# A nanobody against an actinomycete group 1 truncated hemoglobin

A phenylalanine projects from a helix of the target, a group 1 truncated hemoglobin from Actinomycetes, and the starting nanobody gathers framework and loop side chains around its ring. Nonpolar neighbors extend the patch, and charged residues line its rim. All structures and binding outcomes here come from computational prediction, not measurement.

Target sequence: MSTTLERLGGERTVSAVVTRFYAKALADPRLAGYFHGTNIELLRRHQTELFVAALTGDASRREPAESDNSLPGIHHDEYDLVIGYLADALRESSVEEDLLSGVLFVLAPLARDVTTVPAVPG

Starting nanobody: QVQLVESGGGLVQAGGSLRLSCAASGLIFRDVSLGWFRQAPGKEREFVAAISRGGSTNYADSVKGRFTISRDNSKNTQYLQMNSLKPEDTAVYYCAALVFRRRGGSTATIYWGQGTQVTVSS

Co-folded model of the target and the binder:
Amino acid sequence: MSTTLERLGGERTVSAVVTRFYAKALADPRLAGYFHGTNIELLRRHQTELFVAALTGDASRREPAESDNSLPGIHHDEYDLVIGYLADALRESSVEEDLLSGVLFVLAPLARDVTTVPAVPG
Amino acid sequence: QVQLVESGGGLVQAGGSLRLSCAASGLIFRDVSLGWFRQAPGKEREFVAAISRGGSTNYADSVKGRFTISRDNSKNTQYLQMNSLKPEDTAVYYCAALVFRRRGGSTATIYWGQGTQVTVSS
Repeated sequence: MSTTLERLGGERTVSAVVTRFYAKALADPRLAGYFHGTNIELLRRHQTELFVAALTGDASRREPAESDNSLPGIHHDEYDLVIGYLADALRESSVEEDLLSGVLFVLAPLARDVTTVPAVPG
Repeated sequence: QVQLVESGGGLVQAGGSLRLSCAASGLIFRDVSLGWFRQAPGKEREFVAAISRGGSTNYADSVKGRFTISRDNSKNTQYLQMNSLKPEDTAVYYCAALVFRRRGGSTATIYWGQGTQVTVSS
């Protein structure tokens, strides 16, 4: 029985998708400000780890303290931009539409946290 | 104006079954991918199941073999059949629809319902 991660092409594909996503987000003035002062390399690695965990069904790695409390997050109007750029990045990684939609649903809860960098190295 | 409305929630004893329905206005389900999420008190919203336009399904590991997502495009409705319910399945269940369109630079949008309560008593 293959995981969503395995069907997608493994962690290498996820890393490519995350890299493409941040390239798009940093180029969009509506989103770029969220990344001021952010270590983009660390952010990309952190998000790759979160996406891998979500796509294997291992959501237990997520920290519950960042759930719905006043998190510095993307405004509701910008959430569609994040979802759209994730979709674009998946298409550019040659992910077919049926799998792409399943992947987006699995990753949707994480889309609000794309600007969050962990405080500790790790 | 898109609205998703869930129904079929309620109280059920452990081991029982419920069938959730989701109907839409302002959106034609045939053209979109559909999903179900849930959120227990004090926890983050989590993925439960998805079904693509082409009928491909994907499930969270915690519900695999017990839950079945389906769609009836002629009735503009999707369903979540929940069997062998456990107290751990207690949550608010949300319908979701993923729409691919090119508007304002975004190529994808997720619409959410208001949720229906499912309570599984031991």

Numbering runs sequentially along each chain and follows no antibody scheme. Mutations are always in the binder, and each variant is made from the parent, the best design so far.

## CDR3 and the nonpolar patch

Gly35Glu+Leu98Gly changes a CDR1 glycine that grazes target Phe105 and a CDR3 leucine that rests on target Ser101, Leu104 and Phe105. The predicted effect on binding is a severe impairment. No reliable pose emerges. Glycine would leave a gap over the patch, and glutamate would put a charge beside it; either could be responsible.

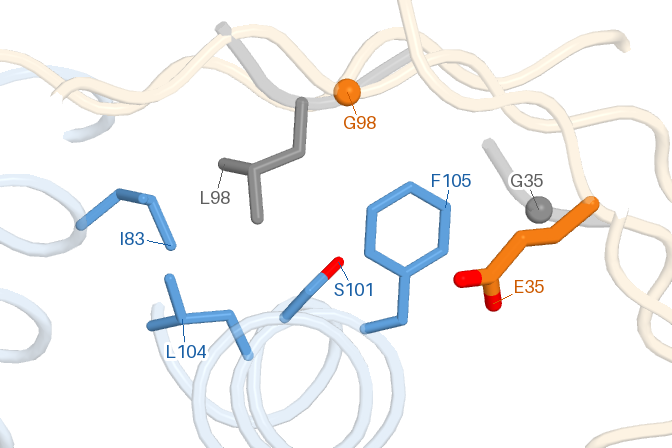
Leu98Gly+Gly35Glu near target Ser101, Leu104 and Phe105, with old side chains gray, new ones orange and target residues blue. Only one of the repeated predictions is pictured each time, with dashes for its possible hydrogen bonds; the description keeps to bonds found in a majority of the models.

In Gly54Glu+Leu98Phe, the same leucine on the patch changes along with CDR2's Gly54, which lightly touches target Asp98. With these mutations, predicted binding weakens sharply. The complex cannot be modelled with confidence. The ring may be too bulky for the leucine's space, and the glutamate may repel the target aspartate.

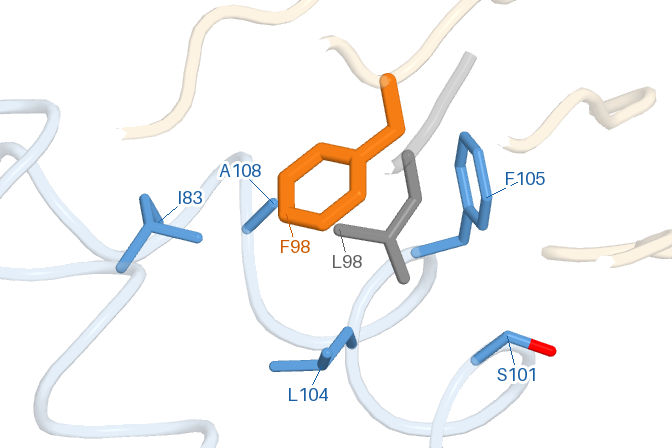
Leu98Phe beside target Ile83, Ser101, Leu104, Phe105 and Ala108.

Phe100Leu+Ala108Tyr alters two CDR3 residues: Phe100 lies against target Leu100, Ser101 and Leu104, and Ala108 against target Ile83. For this variant, binding is expected to deteriorate greatly. The tyrosine reaches target Ile83, Ala87 and Leu104, but the leucine finds no stable contact, and binder Ser52 stops packing against target Asp98. The added ring apparently cannot replace the lost one, or is itself disruptive.

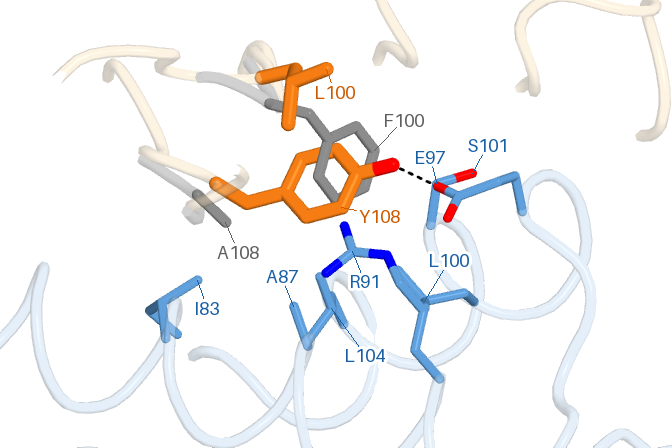
Ala108Tyr+Phe100Leu with target Ile83, Ala87, Leu100 and Leu104.

Leu98Glu+Thr107Asn replaces the leucine over target Phe105 and a CDR3 threonine that hydrogen-bonds to target Asp88 and the backbone of target Gly84. Judged against the parent, its modelled hold is far looser. The binder has no dependable placement. Burying a carboxylate against nonpolar residues is a likely cost, though the asparagine may contribute.

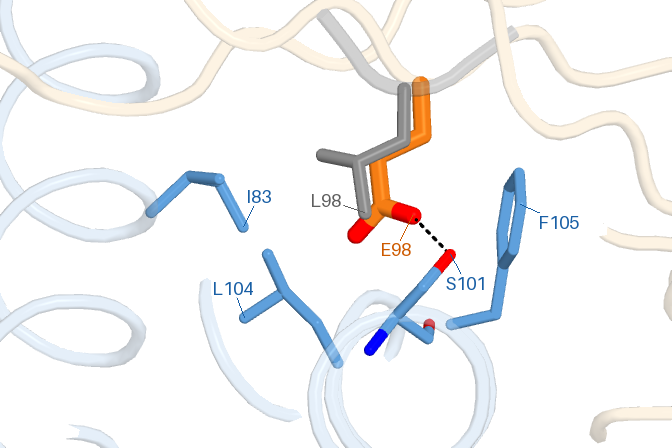
Leu98Glu facing target Ile83, Ser101, Leu104 and Phe105.

Phe100Gly+Ile110Thr exchanges the ring on target Leu100, Ser101 and Leu104, plus the CDR3 isoleucine on target Ile83. Next to the parent, it is predicted to bind much worse. Its pose is uncertain. Both mutations remove nonpolar surface, and glycine may also make the loop more flexible.

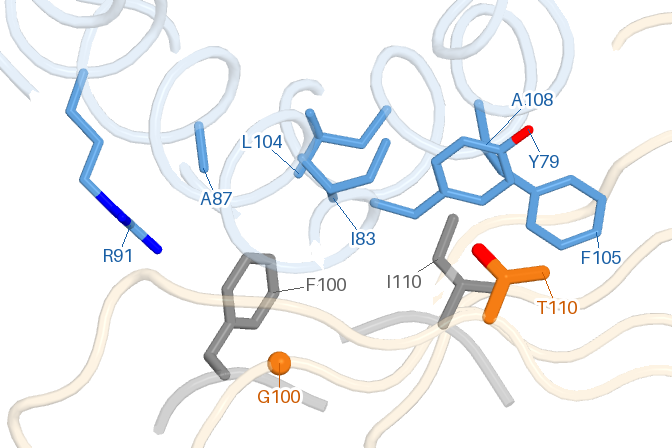
Phe100Gly+Ile110Thr near target Ile83, Arg91 and Leu104.

## CDR2 at the charged rim, CDR3 along the helices

Arg53Lys+Ser56Glu, still built on the starting design, lies in CDR2, where Arg53 brushes target Glu97 and Ser56 hydrogen-bonds to target Asp98. The predicted effect is an improvement, and this variant becomes the parent. Glu56 forms a salt bridge with target Arg7, while the backbone of binder Gly54 gains a hydrogen bond to target Asp98. These gains plausibly outweigh Glu56 lying against that same acidic residue. Lys53 makes little contact here, but its share is not isolated.

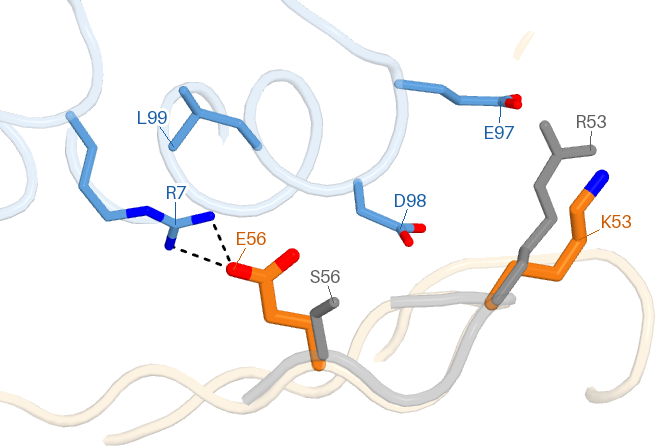
Ser56Glu+Arg53Lys with target Arg7, Glu97 and Asp98.

Phe100Gly+Ile110Pro replaces the ring, which in this parent meets target Arg91, Leu100 and Leu104, and the isoleucine on target Ile83. With this pair, computed binding weakens greatly. No convincing pose is found. Both variants containing Phe100Gly fare alike, which suggests that the ring matters, although each also changes position 110.

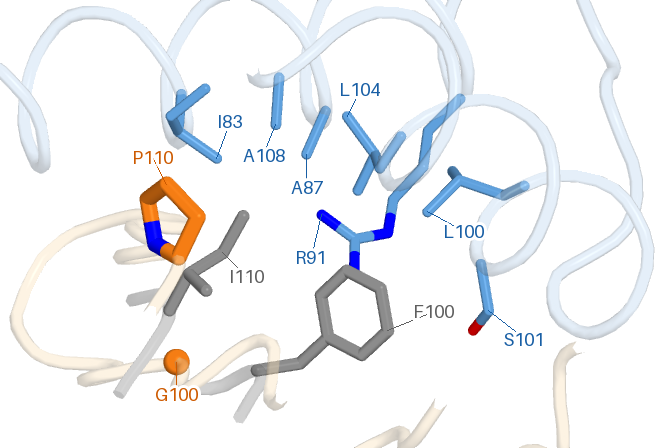
Phe100Gly+Ile110Pro near target Ile83, Arg91, Leu100 and Leu104.

Leu34Phe+Gly54His changes a CDR1 leucine in marginal contact with target Phe105 and the glycine whose backbone bonds to target Asp98. For this variant, binding is expected to improve, and both mutations are carried forward. His54 lies against target Asp98 and hydrogen-bonds to it, while Phe34 stays marginal. Binder Arg45 also no longer sits close to the like-charged target Arg112. Histidine, a donor suited to a carboxylate, is the more visible explanation, but Phe34 could act through the nanobody's fold.

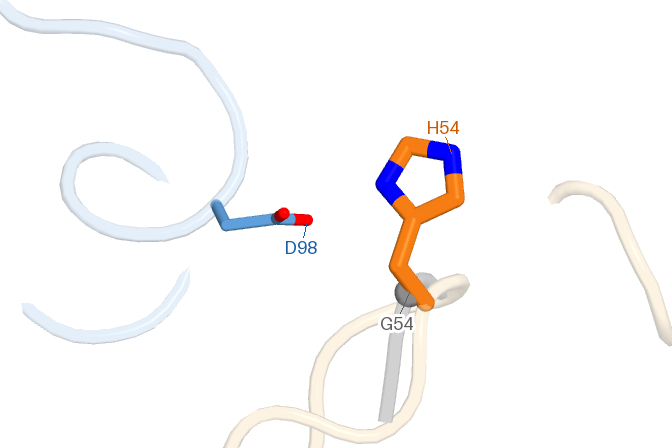
Gly54His beside target Asp98.

Ser106Pro+Ile110Phe lies in CDR3. Ser106 touches target Asp80 and Leu81 and bonds to the former's backbone, while Ile110 packs only against target Ile83. Judged against the parent, the predicted hold is firmer, and both mutations are kept. Pro106 retains the packing without the hydrogen bond. Phe110 spans target Ile83, Leu104, Phe105 and Ala108, and binder Thr107 gains side-chain and backbone hydrogen bonds to target Arg91. Fuller coverage of the patch probably offsets the packing lost at binder positions 100, 108 and 109; proline may also stiffen the loop.

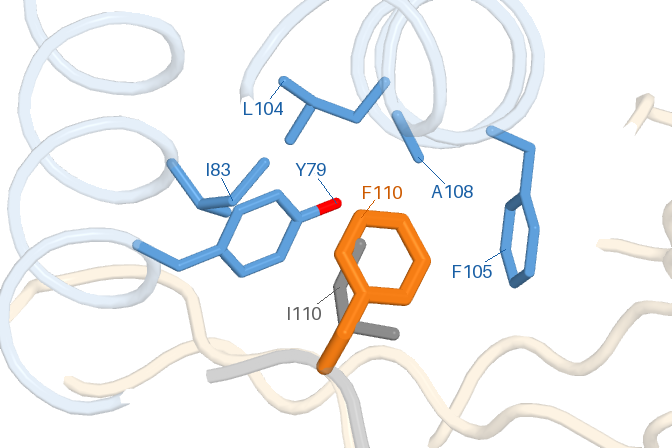
Ile110Phe among target Tyr79, Ile83, Leu104, Phe105 and Ala108.

## Around target Asp98 and Leu104

Glu56Lys+Phe110Ile reverses the charge paired with target Arg7 and returns the ring spanning the patch to isoleucine. Next to the parent, this variant is predicted to bind worse. Lys56 still touches target Asp98 but forms no salt bridge, Ile110 reaches only target Ile83, and binder Thr107 loses its bonds to target Arg91. Both changes may cost something, and lysine finds no evident reward on this largely acidic rim.

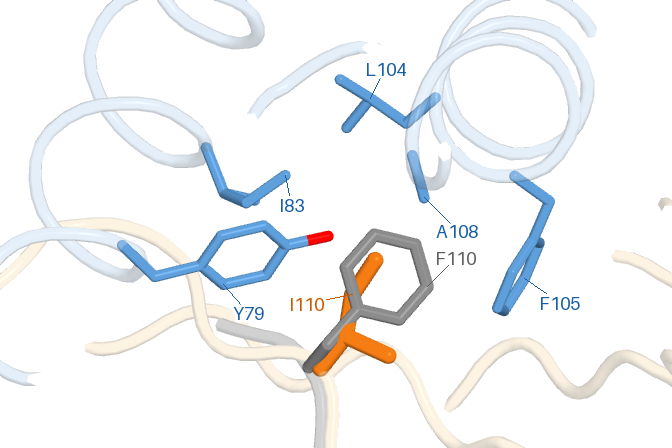
Phe110Ile with target Ile83, Leu104, Phe105 and Ala108.

His54Lys+Ala96Trp replaces the histidine bonded to target Asp98 and an alanine at the base of CDR3 that just reaches target Phe105. The computed effect is a large impairment. The nanobody adopts a different pose, in which neither new residue keeps a consistent target contact. Tryptophan may be too large for the original arrangement, and the histidine's bond is gone too.

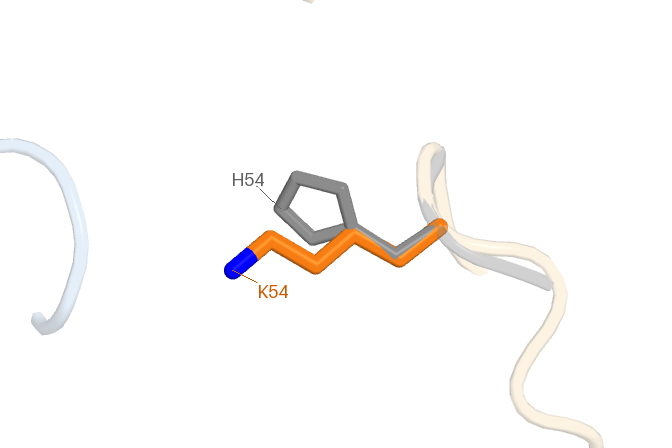
His54Lys, with the old binder laid onto the new pose and no target residue near enough to draw.

Ser52Arg+Phe100Asp changes a CDR2 serine bonded to target Asp98 and the ring now resting on target Glu97, Leu100, Ser101 and Leu104. With these mutations, modelled binding weakens. Arg52 meets target Gly102 but approaches the positive target Arg7, and Asp100 only skims target Arg91. Binder Ser33, Lys53 and His54 lose their polar links to target Ser101, Glu97 and Asp98, respectively. Repulsion and lost packing may together unsettle this edge.

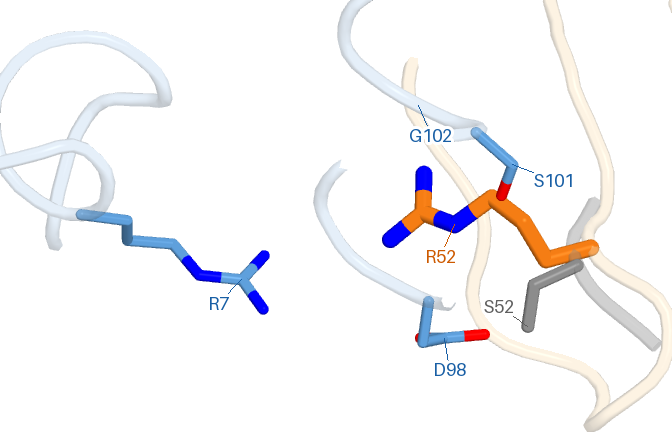
Ser52Arg near target Arg7, Asp98, Ser101 and Gly102.

Asn58Glu+Phe110Leu alters a CDR2 asparagine in faint contact with target Thr4, Gly102 and Val106, plus the ring between target Ile83 and Phe105. For this variant, binding is expected to deteriorate greatly. Glu58 grazes only target Thr4, Leu110 keeps only target Ile83, and binder Thr107 loses its backbone bond to target Arg91. Reduced coverage probably contributes, but the contacts do not explain why the drop exceeds that of Glu56Lys+Phe110Ile.

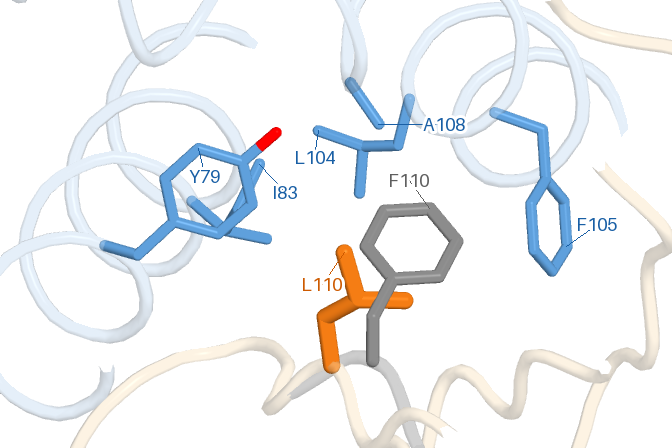
Phe110Leu beside target Tyr79, Ile83, Leu104 and Phe105.

Phe100Asp+Phe110Ile replaces both CDR3 rings, which share target Leu104 and extend to target Leu100 and Ile83, respectively. Judged against the parent, the predicted hold is looser. Asp100 forms a salt bridge with target Arg91 but sits near target Glu97, and Ile110 again meets only target Ile83. The new ion pair seems insufficient to repay the lost nonpolar packing.

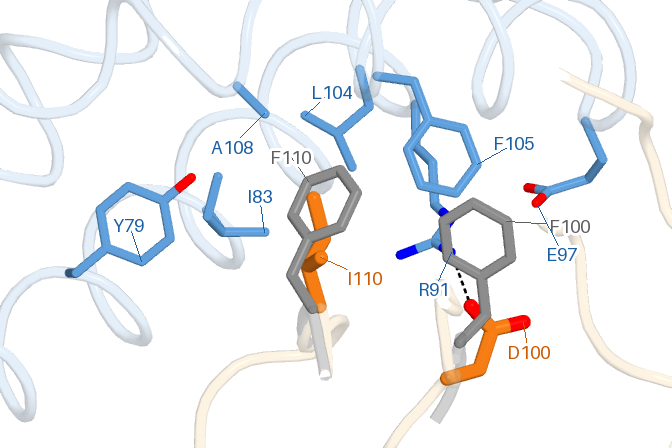
Phe110Ile+Phe100Asp with target Ile83, Arg91, Glu97 and Leu104.

## CDR1 and CDR3, from target Phe105 to Asp88

Ser33Arg+Ala96Asn changes the CDR1 serine that hydrogen-bonds to target Ser101 and the alanine bordering target Phe105. Next to the parent, it is computed to bind far worse. No trustworthy pose is available, so crowding by the larger, polar side chains is only a plausible explanation.

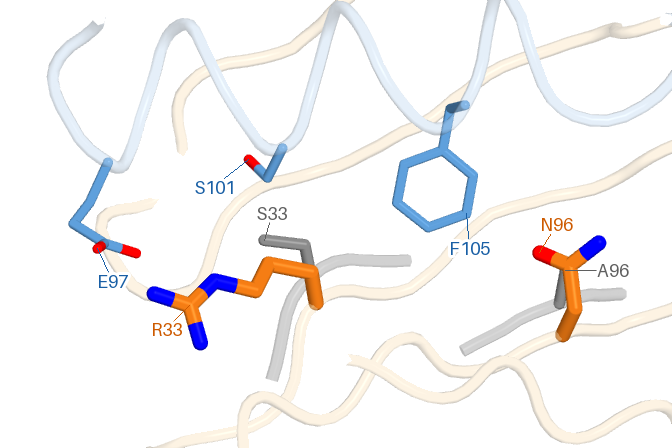
Ser33Arg+Ala96Asn near target Glu97, Ser101 and Phe105.

His54Gln+Thr107Glu replaces the histidine on target Asp98 and the threonine bonded to target Gly84, Asp88 and Arg91. The predicted effect is a severe impairment. Gln54 touches target Asp98 without a hydrogen bond, and binder Lys53 loses its salt bridge to target Glu97. Glu107 pairs with target Arg91 but lies near target Asp88. A short hydroxyl that both donates and accepts hydrogen bonds probably suits this mixed-charge spot better, though the CDR2 losses may matter as much.

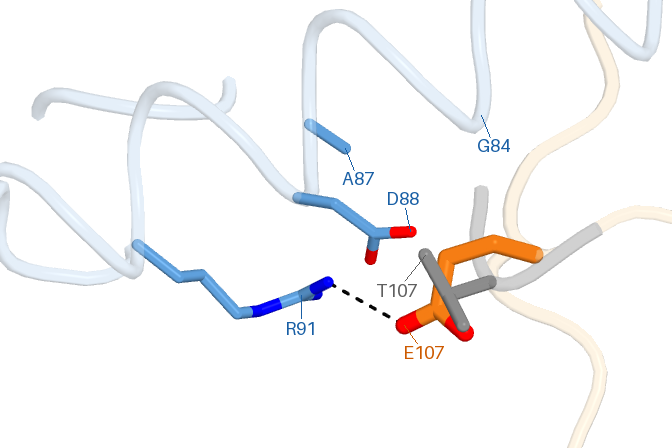
Thr107Glu facing target Gly84, Ala87, Asp88 and Arg91.

Gly35Arg+Ala96Leu enlarges two residues that each lightly touch target Phe105. With this pair, predicted binding weakens drastically. The nanobody cannot be placed with confidence. Small residues here probably leave room for the target's ring, which fits every variant that enlarges either position.

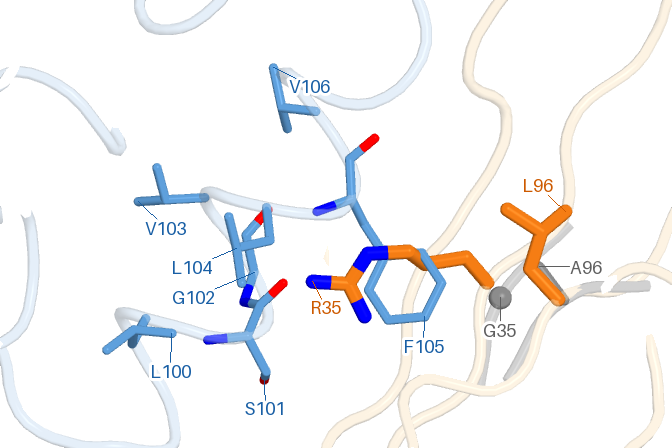
Gly35Arg+Ala96Leu laid onto the parent's pose, beside target residues Leu100 through Val106.

## The whole interface

The best design overall carries Leu34Phe+Arg53Lys+Gly54His+Ser56Glu+Ser106Pro+Ile110Phe. It is predicted to bind far better than the starting nanobody, and its interface is modelled with confidence.

Final nanobody: QVQLVESGGGLVQAGGSLRLSCAASGLIFRDVSFGWFRQAPGKEREFVAAISKHGETNYADSVKGRFTISRDNSKNTQYLQMNSLKPEDTAVYYCAALVFRRRGGPTATFYWGQGTQVTVSS

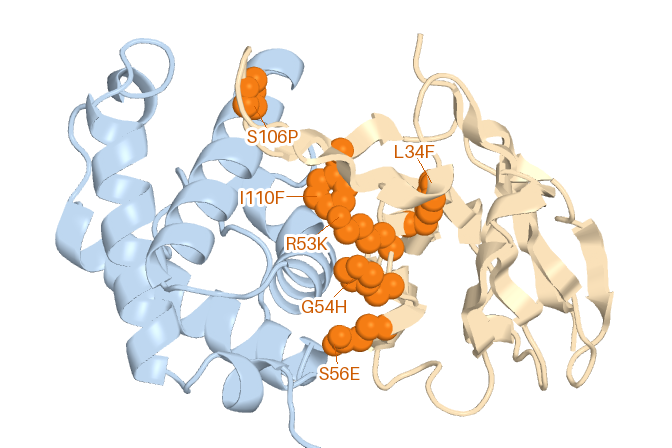
The final complex, with the target pale blue, the binder pale orange and side chains that differ from the start as orange spheres.

Because every variant pairs two mutations, preferences at single positions are inferences. The predictions favor broad nonpolar coverage of target Phe105 and Leu104. Binder Phe37, Phe47, Ala50 and Leu98 surround the target's ring, Phe100 extends the cover toward target Leu100, and Phe110 bridges across to target Ile83. At position 110, an aromatic ring reaches more of the patch than isoleucine or leucine does.

At the rim, the predictions favor polar groups matched to particular partners. Binder Ser52 and His54 bond to target Asp98, binder Ser33 to target Ser101, and binder Thr107 to target Gly84, Asp88 and Arg91. Binder Glu44, Lys53 and Glu56 pair with target Arg62, Glu97 and Arg7, respectively, while binder Pro106 sits against target Asp80 and Leu81.

The predictions disfavor enlarging the small binder residues at 33, 35, 52 and 96, replacing Leu98 with glycine, glutamate or phenylalanine, and removing the rings at 100 and 110. They also disfavor the variants that gain a salt bridge at the expense of nonpolar packing or an existing hydrogen-bond network.